Shaping an antibody against a Roadblock/LC7 protein

The starting design is an antibody Fv that sits across helices and adjoining loops of a Roadblock/LC7 domain-containing protein from Hymenobacter.

Starting design: VH: EVQLQQSGPELVKPGASVKVSCKASGYSLGGTATYWVKQNHGESLEWIAYINIYSGKAFYNQKFQGKATVTLDKSSSTAFMHLNSLTSEDSAVYYCARTRLFVLFWGQGTLVTVSA VL: QAVVTQESALTTSPGETVTLTCRSSTGAEEDRTTINWVQEKPDHLFSGLIGVVDLKAPGVPARFSGSLTGDKAVLTITGAQTEDEAIYFCALRLSKRFVFGGGTKLTVL

Target: MSAATSQPEKVIQLIKAELPGLRVVAAIDVASGKCLASYCRPRAPAAEWVAEHHATTVRQQQLALQAWPGRPEQLTDMLIPMRRHLHLLRVARKGEWFVYLAVKADELSLALAREVLRMAMKRAGC

Structure prediction before any mutation:
Amino acid sequence: MSAATSQPEKVIQLIKAELPGLRVVAAIDVASGKCLASYCRPRAPAAEWVAEHHATTVRQQQLALQAWPGRPEQLTDMLIPMRRHLHLLRVARKGEWFVYLAVKADELSLALAREVLRMAMKRAGC
Amino acid sequence: EVQLQQSGPELVKPGASVKVSCKASGYSLGGTATYWVKQNHGESLEWIAYINIYSGKAFYNQKFQGKATVTLDKSSSTAFMHLNSLTSEDSAVYYCARTRLFVLFWGQGTLVTVSA
Amino acid sequence: QAVVTQESALTTSPGETVTLTCRSSTGAEEDRTTINWVQEKPDHLFSGLIGVVDLKAPGVPARFSGSLTGDKAVLTITGAQTEDEAIYFCALRLSKRFVFGGGTKLTVL
């Protein structure tokens, strides 16, 4: 039973199957910055390097949100379009880990990339 | 959901070319690509090609390099596959398929018969 | 170079439970998680049944289910019906391409 694909691994496989312009996808623990699962194309940055930097970004954004008065909101997505790539991340429902991906900007729209990431996480139970 | 309508059957002579169309309708936001598949007379399936519906970039099974050319008309949501220099071994049913949120949707198939 | 293997034929009866299996030559877990099931009914009518091991397509009857067991993907038909007589293909989706199994011809007598 538990030899089955973990939630992080299932998300990675769904993203790989659906996004042919994918450069990097990683599931990252927010607190530790450890890469739980990943896929990188050849000559893409190492997933571990990406994981550490993006976990720091997520933690800082979560801290910033805690500073808002009233009832706290939780970070869901960050969308970072650039000239040649689309970078996105989505935080799992419980906030303990997130999925980050980078895809070539000429292979799909930002809207479709976001929808694929959202649905992959939903289908994996997160 | 997504419906894929393919062009009708073709009966052609050896050496001829055919162009198979695959029009998406019903729900225009689909997956990222259209796949082309050949069903051989032994009922086996073979992947031919892929075309990204956003960029128009194509990727081919090496076996079909030079035989098949796939293209896209974004304005009509129609993908095309051109098969050249046909022989009897090209007689088959050809399918287009597209993913929508991890599930496959198939065209109805196009029978190509190459007969002397 | 992945090779996908399926039973060539199976026979069942209405009301029985039947399982179809699909194995990749590499046996890698990522191969198993990218398995799709496709049904071909008479006159070349293709329908996607299952995506990503266990995700049922819209409109697929409840008697169809997908799972992983050990080193293979499994399609289960619980309470087979005569209209389930068809050829079932297992398809491994690898980024921009597919690798198909040879198909299992299911006969329901």
């Amino acid at each position: 039973m538990s030899a089955a694909t973990s939630q992080p691994e299932k998300v990675i496989q769904l993203i790989k199957a659906e996004l042919p312009g994918l450069r990097v996808v990683a599931a990252i623990d927010v607190a530790s910055g450890k890469c739980l699962a990943s896929y990188c194309r050849p000559r893409a940055p190492a997933a571990e390097w990406v994981a550490e930097h993006h976990a720091t970004t997520v933690r800082q954004q979560q801290l910033a949100l805690q500073a808002w008065p009233g009832r706290p909101e939780q970070l869901t997505d960050m969308l970072i379009p650039m000239r040649r790539h689309l970078h996105l991340l989505r935080v799992a429902r419980k906030g303990e880990w997130f999925v980050y991906l980078a895809v070539k900007a000429d292979e799909l729209s930002l809207a479709l990339a976001r929808e694929v990431l959202r649905m992959a996480m939903k289908r994996a139970g997160c | 959901e997504v419906q894929l309508q393919q062009s009708g059957p073709e009966l052609v002579k050896p050496g001829a070319s055919v162009k198979v169309s695959c029009k998406a309708s019903g729900y225009s936001l689909g997956g990222t690509a259209t796949y082309w598949v050949k069903q051989n007379h032994g009922e086996s399936l073979e992947w031919i090609a892929y075309i990204n519906i956003y960029s128009g970039k194509a990727f081919y099974n090496q076996k079909f390099q030079g035989k098949a050319t796939v293209t896209l008309d974004k304005s009509s949501s129609t993908a095309f596959m051109h098969l050249n220099s046909l022989t009897s071994e090209d007689s088959a049913v050809y399918y287009c398929a597209r993913t929508r949120l991890f599930v496959l949707f198939w065209g109805q198939g196009t029978l190509v018969t190459v007969s002397a | 170079q992945a090779v996908v293997t399926q039973e060539s034929a199976l026979t069942t009866s209405p009301g029985e439970t039947v399982t179809l299996t699909c194995r990749s030559s590499t046996g890698a877990e990522e191969d198993r998680t990218t398995i799709n099931w496709v049904q071909e009914k008479p006159d070349h009518l293709f329908s996607g049944l299952i995506g990503v091991v266990d995700l049922k397509a819209p409109g697929v009857p409840a008697r169809f289910s997908g799972s992983l067991t050990g080193d293979k993907a499994v399609l289960t038909i619980t309470g087979a019906q005569t209209e389930d007589e068809a050829i079932y293909f297992c398809a491994l989706r690898l980024s921009k391409r597919f690798v198909f199994g040879g198909g299992t011809k299911l006969t329901v007598l």

Every structure and every effect on binding here is computed, not measured. Binder residues are marked heavy or light and numbered sequentially along each chain.

Heavy F102, in CDR-H3, rests against target L14, E18, V116, M119 and A120. In CDR-H2, heavy Y54 lies along target D106 to S109, while heavy N52 and K57 engage target E107. Light R93 forms a salt bridge with target E18, and light D54 forms one with target K10. Each round edits the parent, the best design so far.

Problem 1. What follows from heavy N to I at position 52 and light E to L at position 30?

Solution. The pair is predicted to be very harmful. Heavy N52 hydrogen-bonds to target E107, which an isoleucine side chain cannot do, and light E30 grazes target K16. The variant has no reliable pose, so the cause stays open.

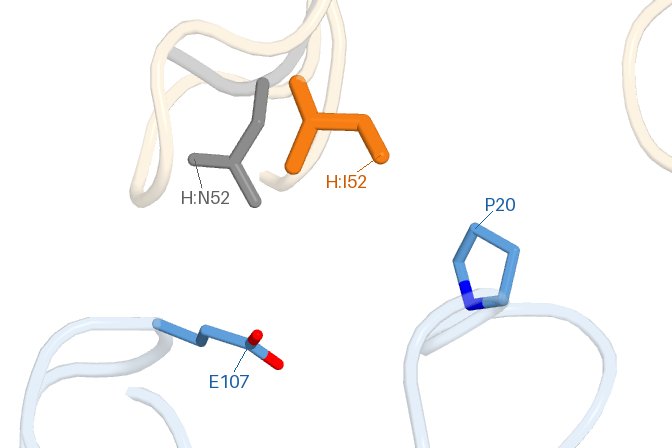
Heavy N to I at position 52 near target P20 and E107, with the old side chain gray, the new one orange and target residues blue. These views use one predicted model apiece and draw its polar contacts as dashes; the discussion ignores those that don't recur across predictions.

Problem 2. What if heavy K to R at position 57 joins those two edits?

Solution. This too is predicted to be very harmful. Arginine keeps the charge that pairs heavy K57 with target E107, but brings no rescue, and the binder's placement remains uncertain.

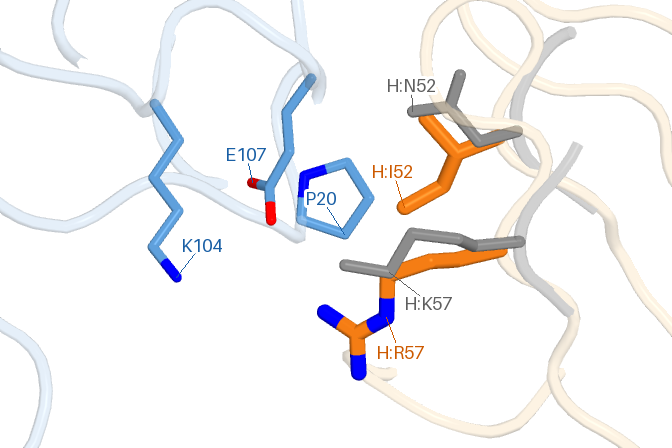
Heavy K to R at position 57 and N to I at position 52, near target P20, K104 and E107.

Problem 3. And if the first pair comes with heavy T to R at position 99?

Solution. The set is predicted to be harmful. Heavy T99 just reaches target E18. Arginine could pair with that acid, but no dependable pose shows it.

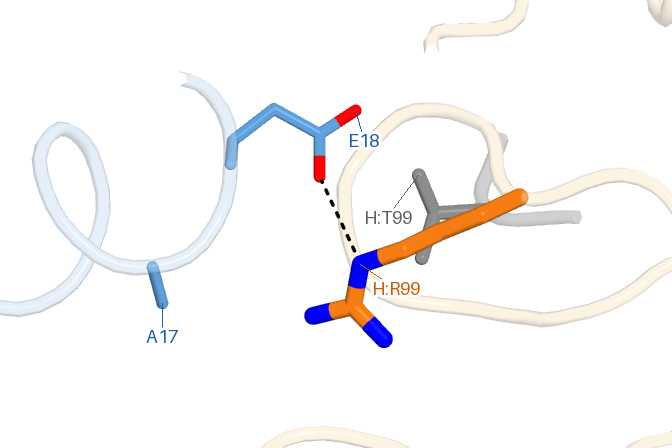
Heavy T to R at position 99, near target A17 and E18.

Problem 4. How do heavy S to R at position 55 and light R to F at position 93 fare?

Solution. They are predicted to be very harmful, with no settled pose. Heavy S55 only brushes target D106 and E107. Phenylalanine cannot replace light R93's salt bridge to target E18, a plausible cost.

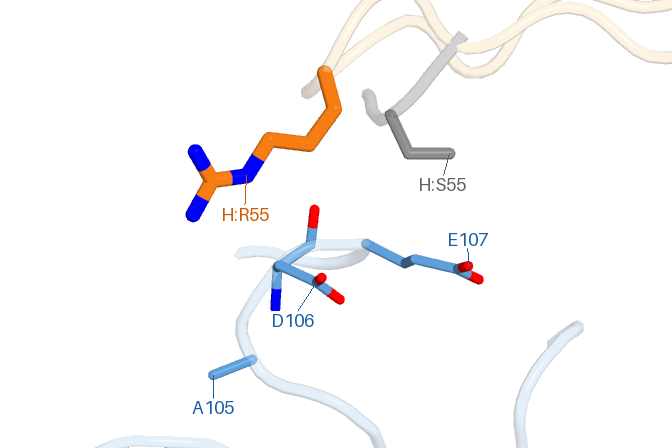
Heavy S to R at position 55, near target A105, D106 and E107.

Problem 5. What about heavy Y to F at position 35 and light E to Y at position 30?

Solution. They are predicted to be harmless but no improvement, so the parent stays. Neither ring at heavy 35 steadily touches the target. Light Y30 trades a glancing contact with target K16 for packing against target Q13.

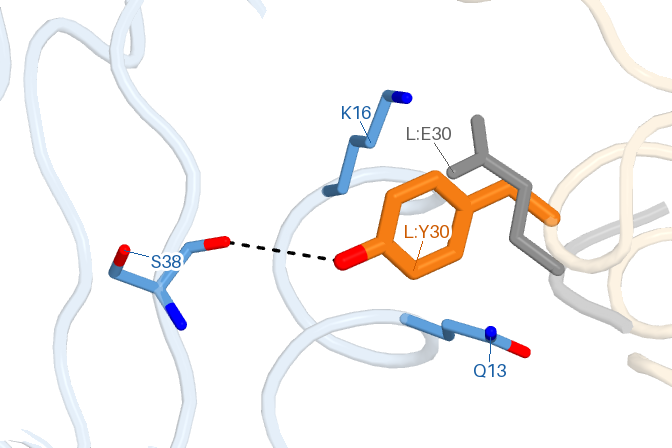
Light E to Y at position 30, near target Q13, K16 and S38.

Problem 6. What comes of heavy T to S at position 99 and light T to F at position 33?

Solution. The pair is predicted to be helpful and is carried forward. Both threonines make only faint contact. Now heavy S99 hydrogen-bonds to target E18, as does the backbone of heavy L101, and light F33 leans on target K10. Heavy T32 and N52 each lose a hydrogen bond. The smaller serine may let CDR-H3 settle around the acid, though neither edit is tested alone.

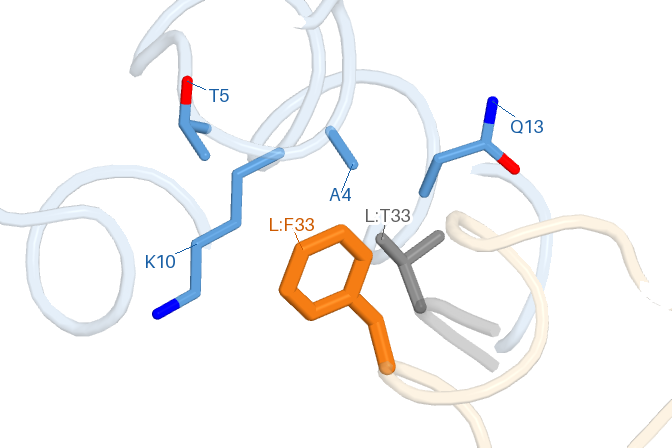
Light T to F at position 33, near target T5, K10 and Q13.

Problem 7. What happens with heavy T to R at position 32 and light K to W at position 96?

Solution. The change is predicted to be harmful. Heavy 32 still meets target L112, and light 96 still skims target P20. However, heavy Y54 and L101 leave target L112, perhaps crowded by arginine, and light D54 loses the salt bridge it makes with target R123 in this parent.

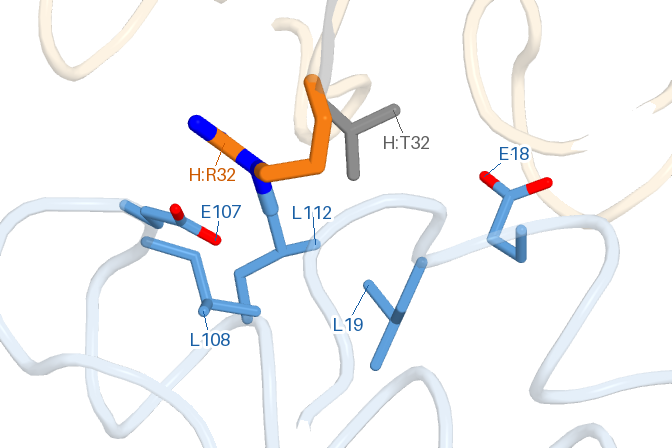
Heavy T to R at position 32, near target E18, L108 and L112.

Problem 8. How about heavy T to Y at position 32, heavy Y to I at position 54 and light D to Y at position 54?

Solution. Together they are predicted to be very harmful. No trustworthy pose emerges, but the edits remove both the ring covering target E107, L108 and L112 and the acid facing target R123. Either loss could matter.

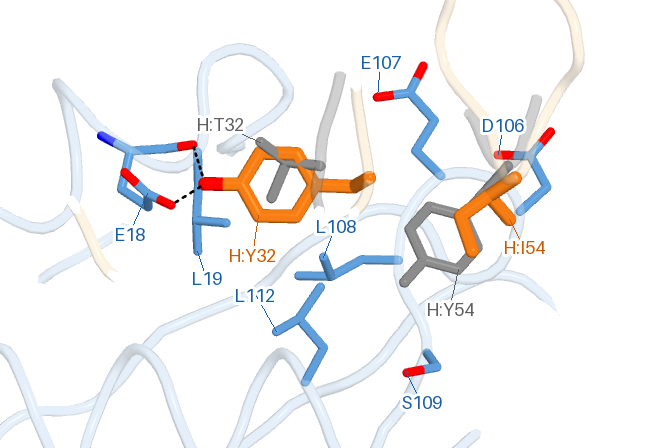
Heavy T to Y at position 32 and Y to I at position 54, near target E107, L108 and L112.

Problem 9. What do heavy Y to D at position 54 and light D to W at position 54 do?

Solution. They are predicted to be very harmful, again without a clear pose. The same ring and acid disappear, and the new aspartate may be repelled by target D106 and E107.

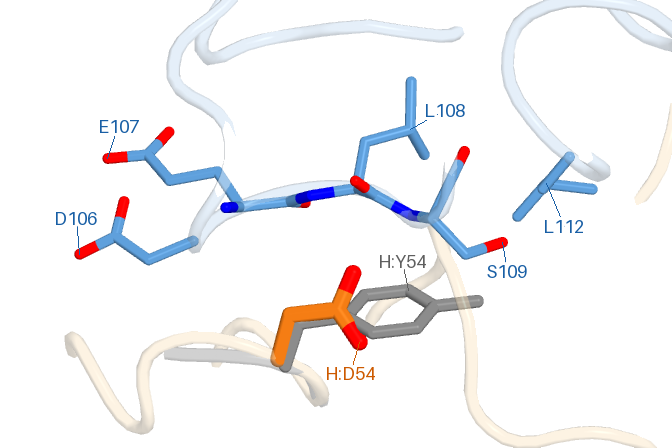
Heavy Y to D at position 54, laid onto the parent's pose near target D106 to S109.

Problem 10. What of heavy Y to W at position 54, heavy S to N at position 55 and light R to Y at position 93?

Solution. The trio is predicted to be very harmful. Heavy W54 keeps tyrosine's contacts and heavy N55 meets target D106, but light Y93 loses arginine's bonds to target A17 and E18. As in round 4, suspicion falls on the missing charge.

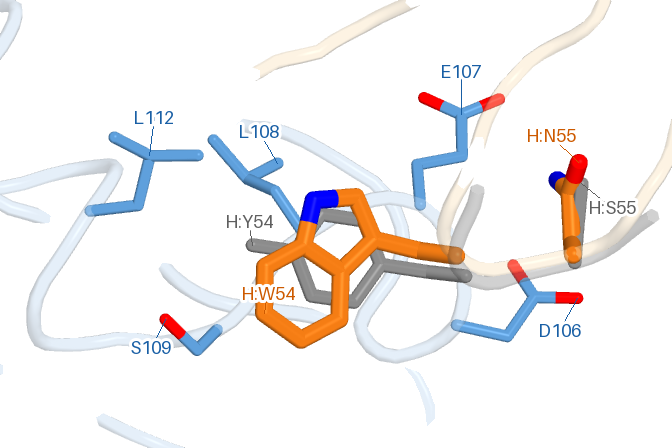
Heavy Y to W at position 54 and S to N at position 55, near target D106 to S109.

Problem 11. Where do heavy L to Q at position 101, heavy F to I at position 102 and light K to L at position 96 lead?

Solution. They are predicted to be very harmful, leaving the pose unresolved. Heavy L101 and F102 both cover target V116 and M119. A polar amide and a smaller side chain probably suit this greasy patch poorly.

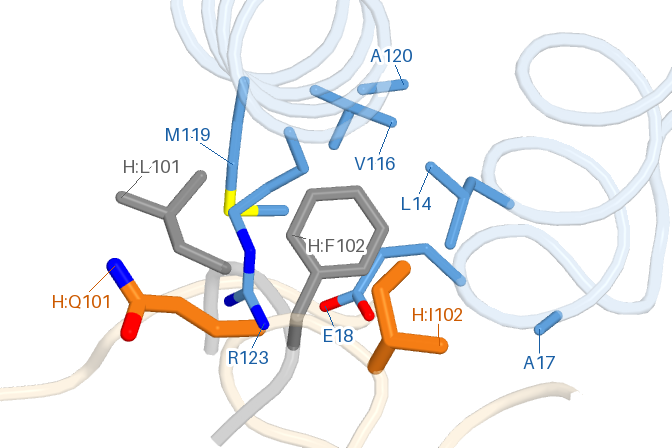
Heavy L to Q at position 101 and F to I at position 102, near target L14, V116 and M119.

Problem 12. What results from heavy G to L at position 30, heavy Y to F at position 54 and light D to H at position 54?

Solution. The combination is predicted to be harmful. Heavy 30 stays marginal, and heavy F54 still lines the target loop. Light H54 loses the bridge to target R123, and heavy L101 slips off target L112 and V116, which may explain the decline.

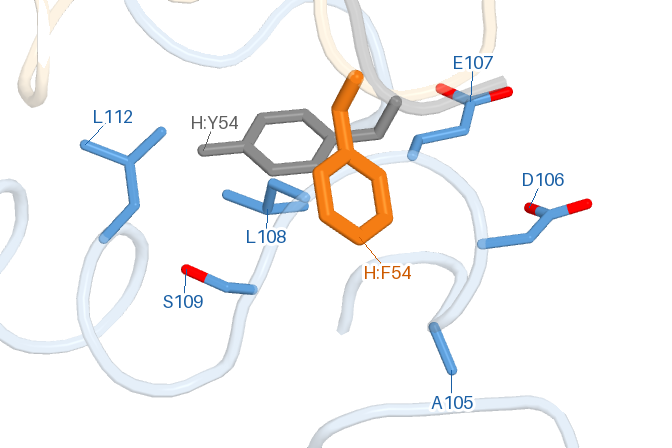
Heavy Y to F at position 54, near target D106 to S109.

Problem 13. How does the parent take heavy S to R at position 55, light L to W at position 55 and light R to K at position 93?

Solution. These edits are predicted to be harmful. Light K93 keeps the bonds to target A17 and E18, light W55 additionally reaches target M119, and heavy R55 pairs with target E107. Possible costs are heavy R55's nearness to positive target K104 and reduced packing by heavy Y54 and L101.

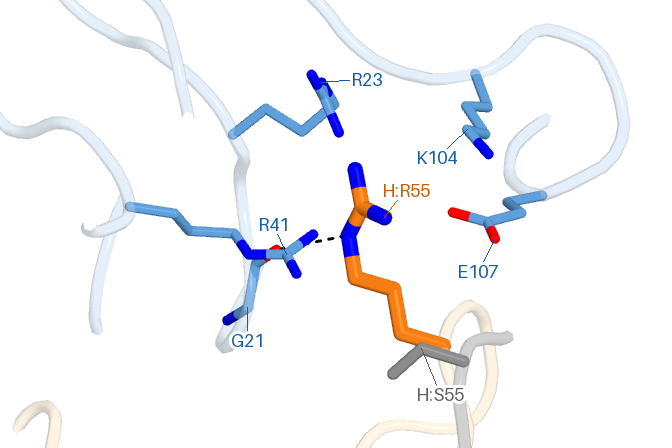
Heavy S to R at position 55 near target K104 and E107, with the parent laid onto the new pose.

Problem 14. What about heavy A to Y at position 33, N to I at position 52 and K to R at position 57?

Solution. The set is predicted to be very helpful and enters the parent. Where alanine makes no lasting contact, heavy Y33 presses against target E18 and P20 and hydrogen-bonds to the former's backbone. Heavy I52 gives up a hydrogen bond but reaches target P20, whose nonpolar ring suits it. Heavy R57 keeps the bridge to target E107, which also gains a hydrogen bond from heavy S55.

Two of these edits appear in round 2, so context matters. The difference could be the tyrosine, the newer parent or the absence of light L30.

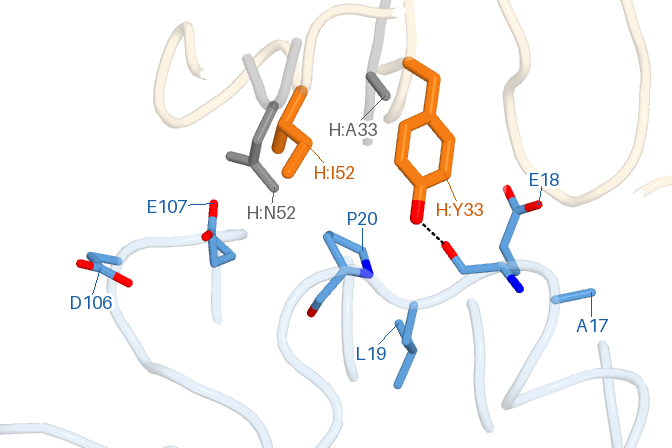
Heavy A to Y at position 33 and N to I at position 52, near target E18, P20 and E107.

Problem 15. What follows from heavy Y to N at position 54, light R to K at position 32 and light K to R at position 96?

Solution. This is predicted to be harmful. The smaller heavy N54 misses target D106 and S109. Light K32 loses a hydrogen bond to target T5, and light R96 gives up bonds to the backbone of target K16 and L19 while nearing positive target R41. Any of these may contribute.

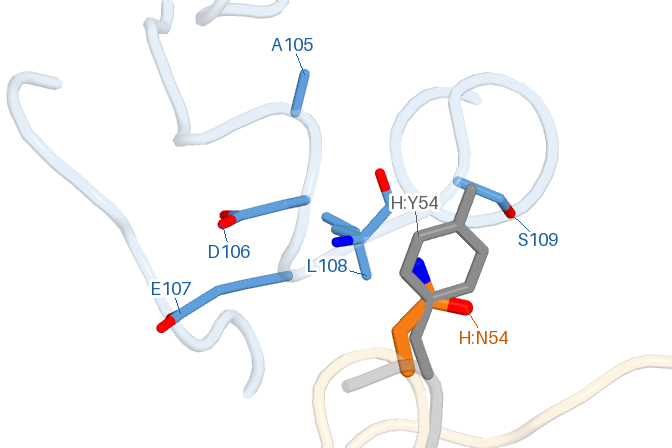
Heavy Y to N at position 54, near target A105 to S109.

Problem 16. How do heavy G to S at position 31, light L to V at position 55 and light F to M at position 98 fare?

Solution. They are predicted to be helpful and are kept. Their own contacts do not explain why: heavy 31 still grazes target L112, light 55 still meets target R123, and light 98 has no steady partner. Elsewhere some packing is lost, but light V52 and V53 reach target A17 and L14 respectively, and heavy F102's backbone bonds to target E18, suggesting a subtle reseating.

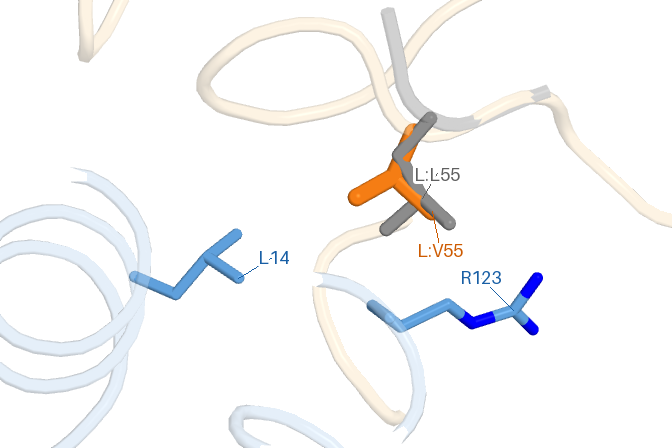
Light L to V at position 55 near target L14 and R123, with the parent laid onto the new pose.

The best design combines rounds 6, 14 and 16 and is predicted to bind far better than the start: VH: EVQLQQSGPELVKPGASVKVSCKASGYSLGSTYTYWVKQNHGESLEWIAYIIIYSGRAFYNQKFQGKATVTLDKSSSTAFMHLNSLTSEDSAVYYCARSRLFVLFWGQGTLVTVSA VL: QAVVTQESALTTSPGETVTLTCRSSTGAEEDRFTINWVQEKPDHLFSGLIGVVDVKAPGVPARFSGSLTGDKAVLTITGAQTEDEAIYFCALRLSKRMVFGGGTKLTVL

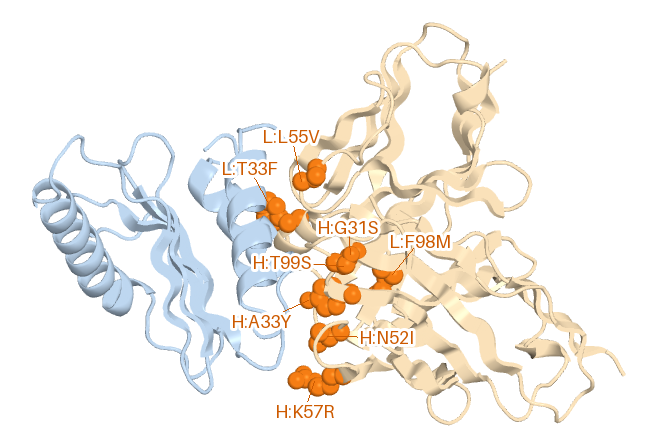
The final complex, with the target pale blue, the binder pale orange and side chains that differ from the start as orange spheres.

What does this target want? The predictions favor hydrophobic heavy L101 and F102 over target V116 and M119, with target E18 held by hydrogen bonds from heavy S99 and Y33 and a positive charge at light 93. They favor heavy Y33 and I52 against target P20, an aromatic ring at heavy 54 along target D106 to S109, and a small hydroxyl at heavy 55 and a positive charge at heavy 57 beside target E107. An acid at light 54 can pair with target K10 or R123.

They disfavor designs that remove either of those light-chain charges, shrink heavy 54, enlarge heavy 32 or 55, or weaken the hydrophobic tip of CDR-H3. Because the edits come in groups, each single-position preference remains an inference.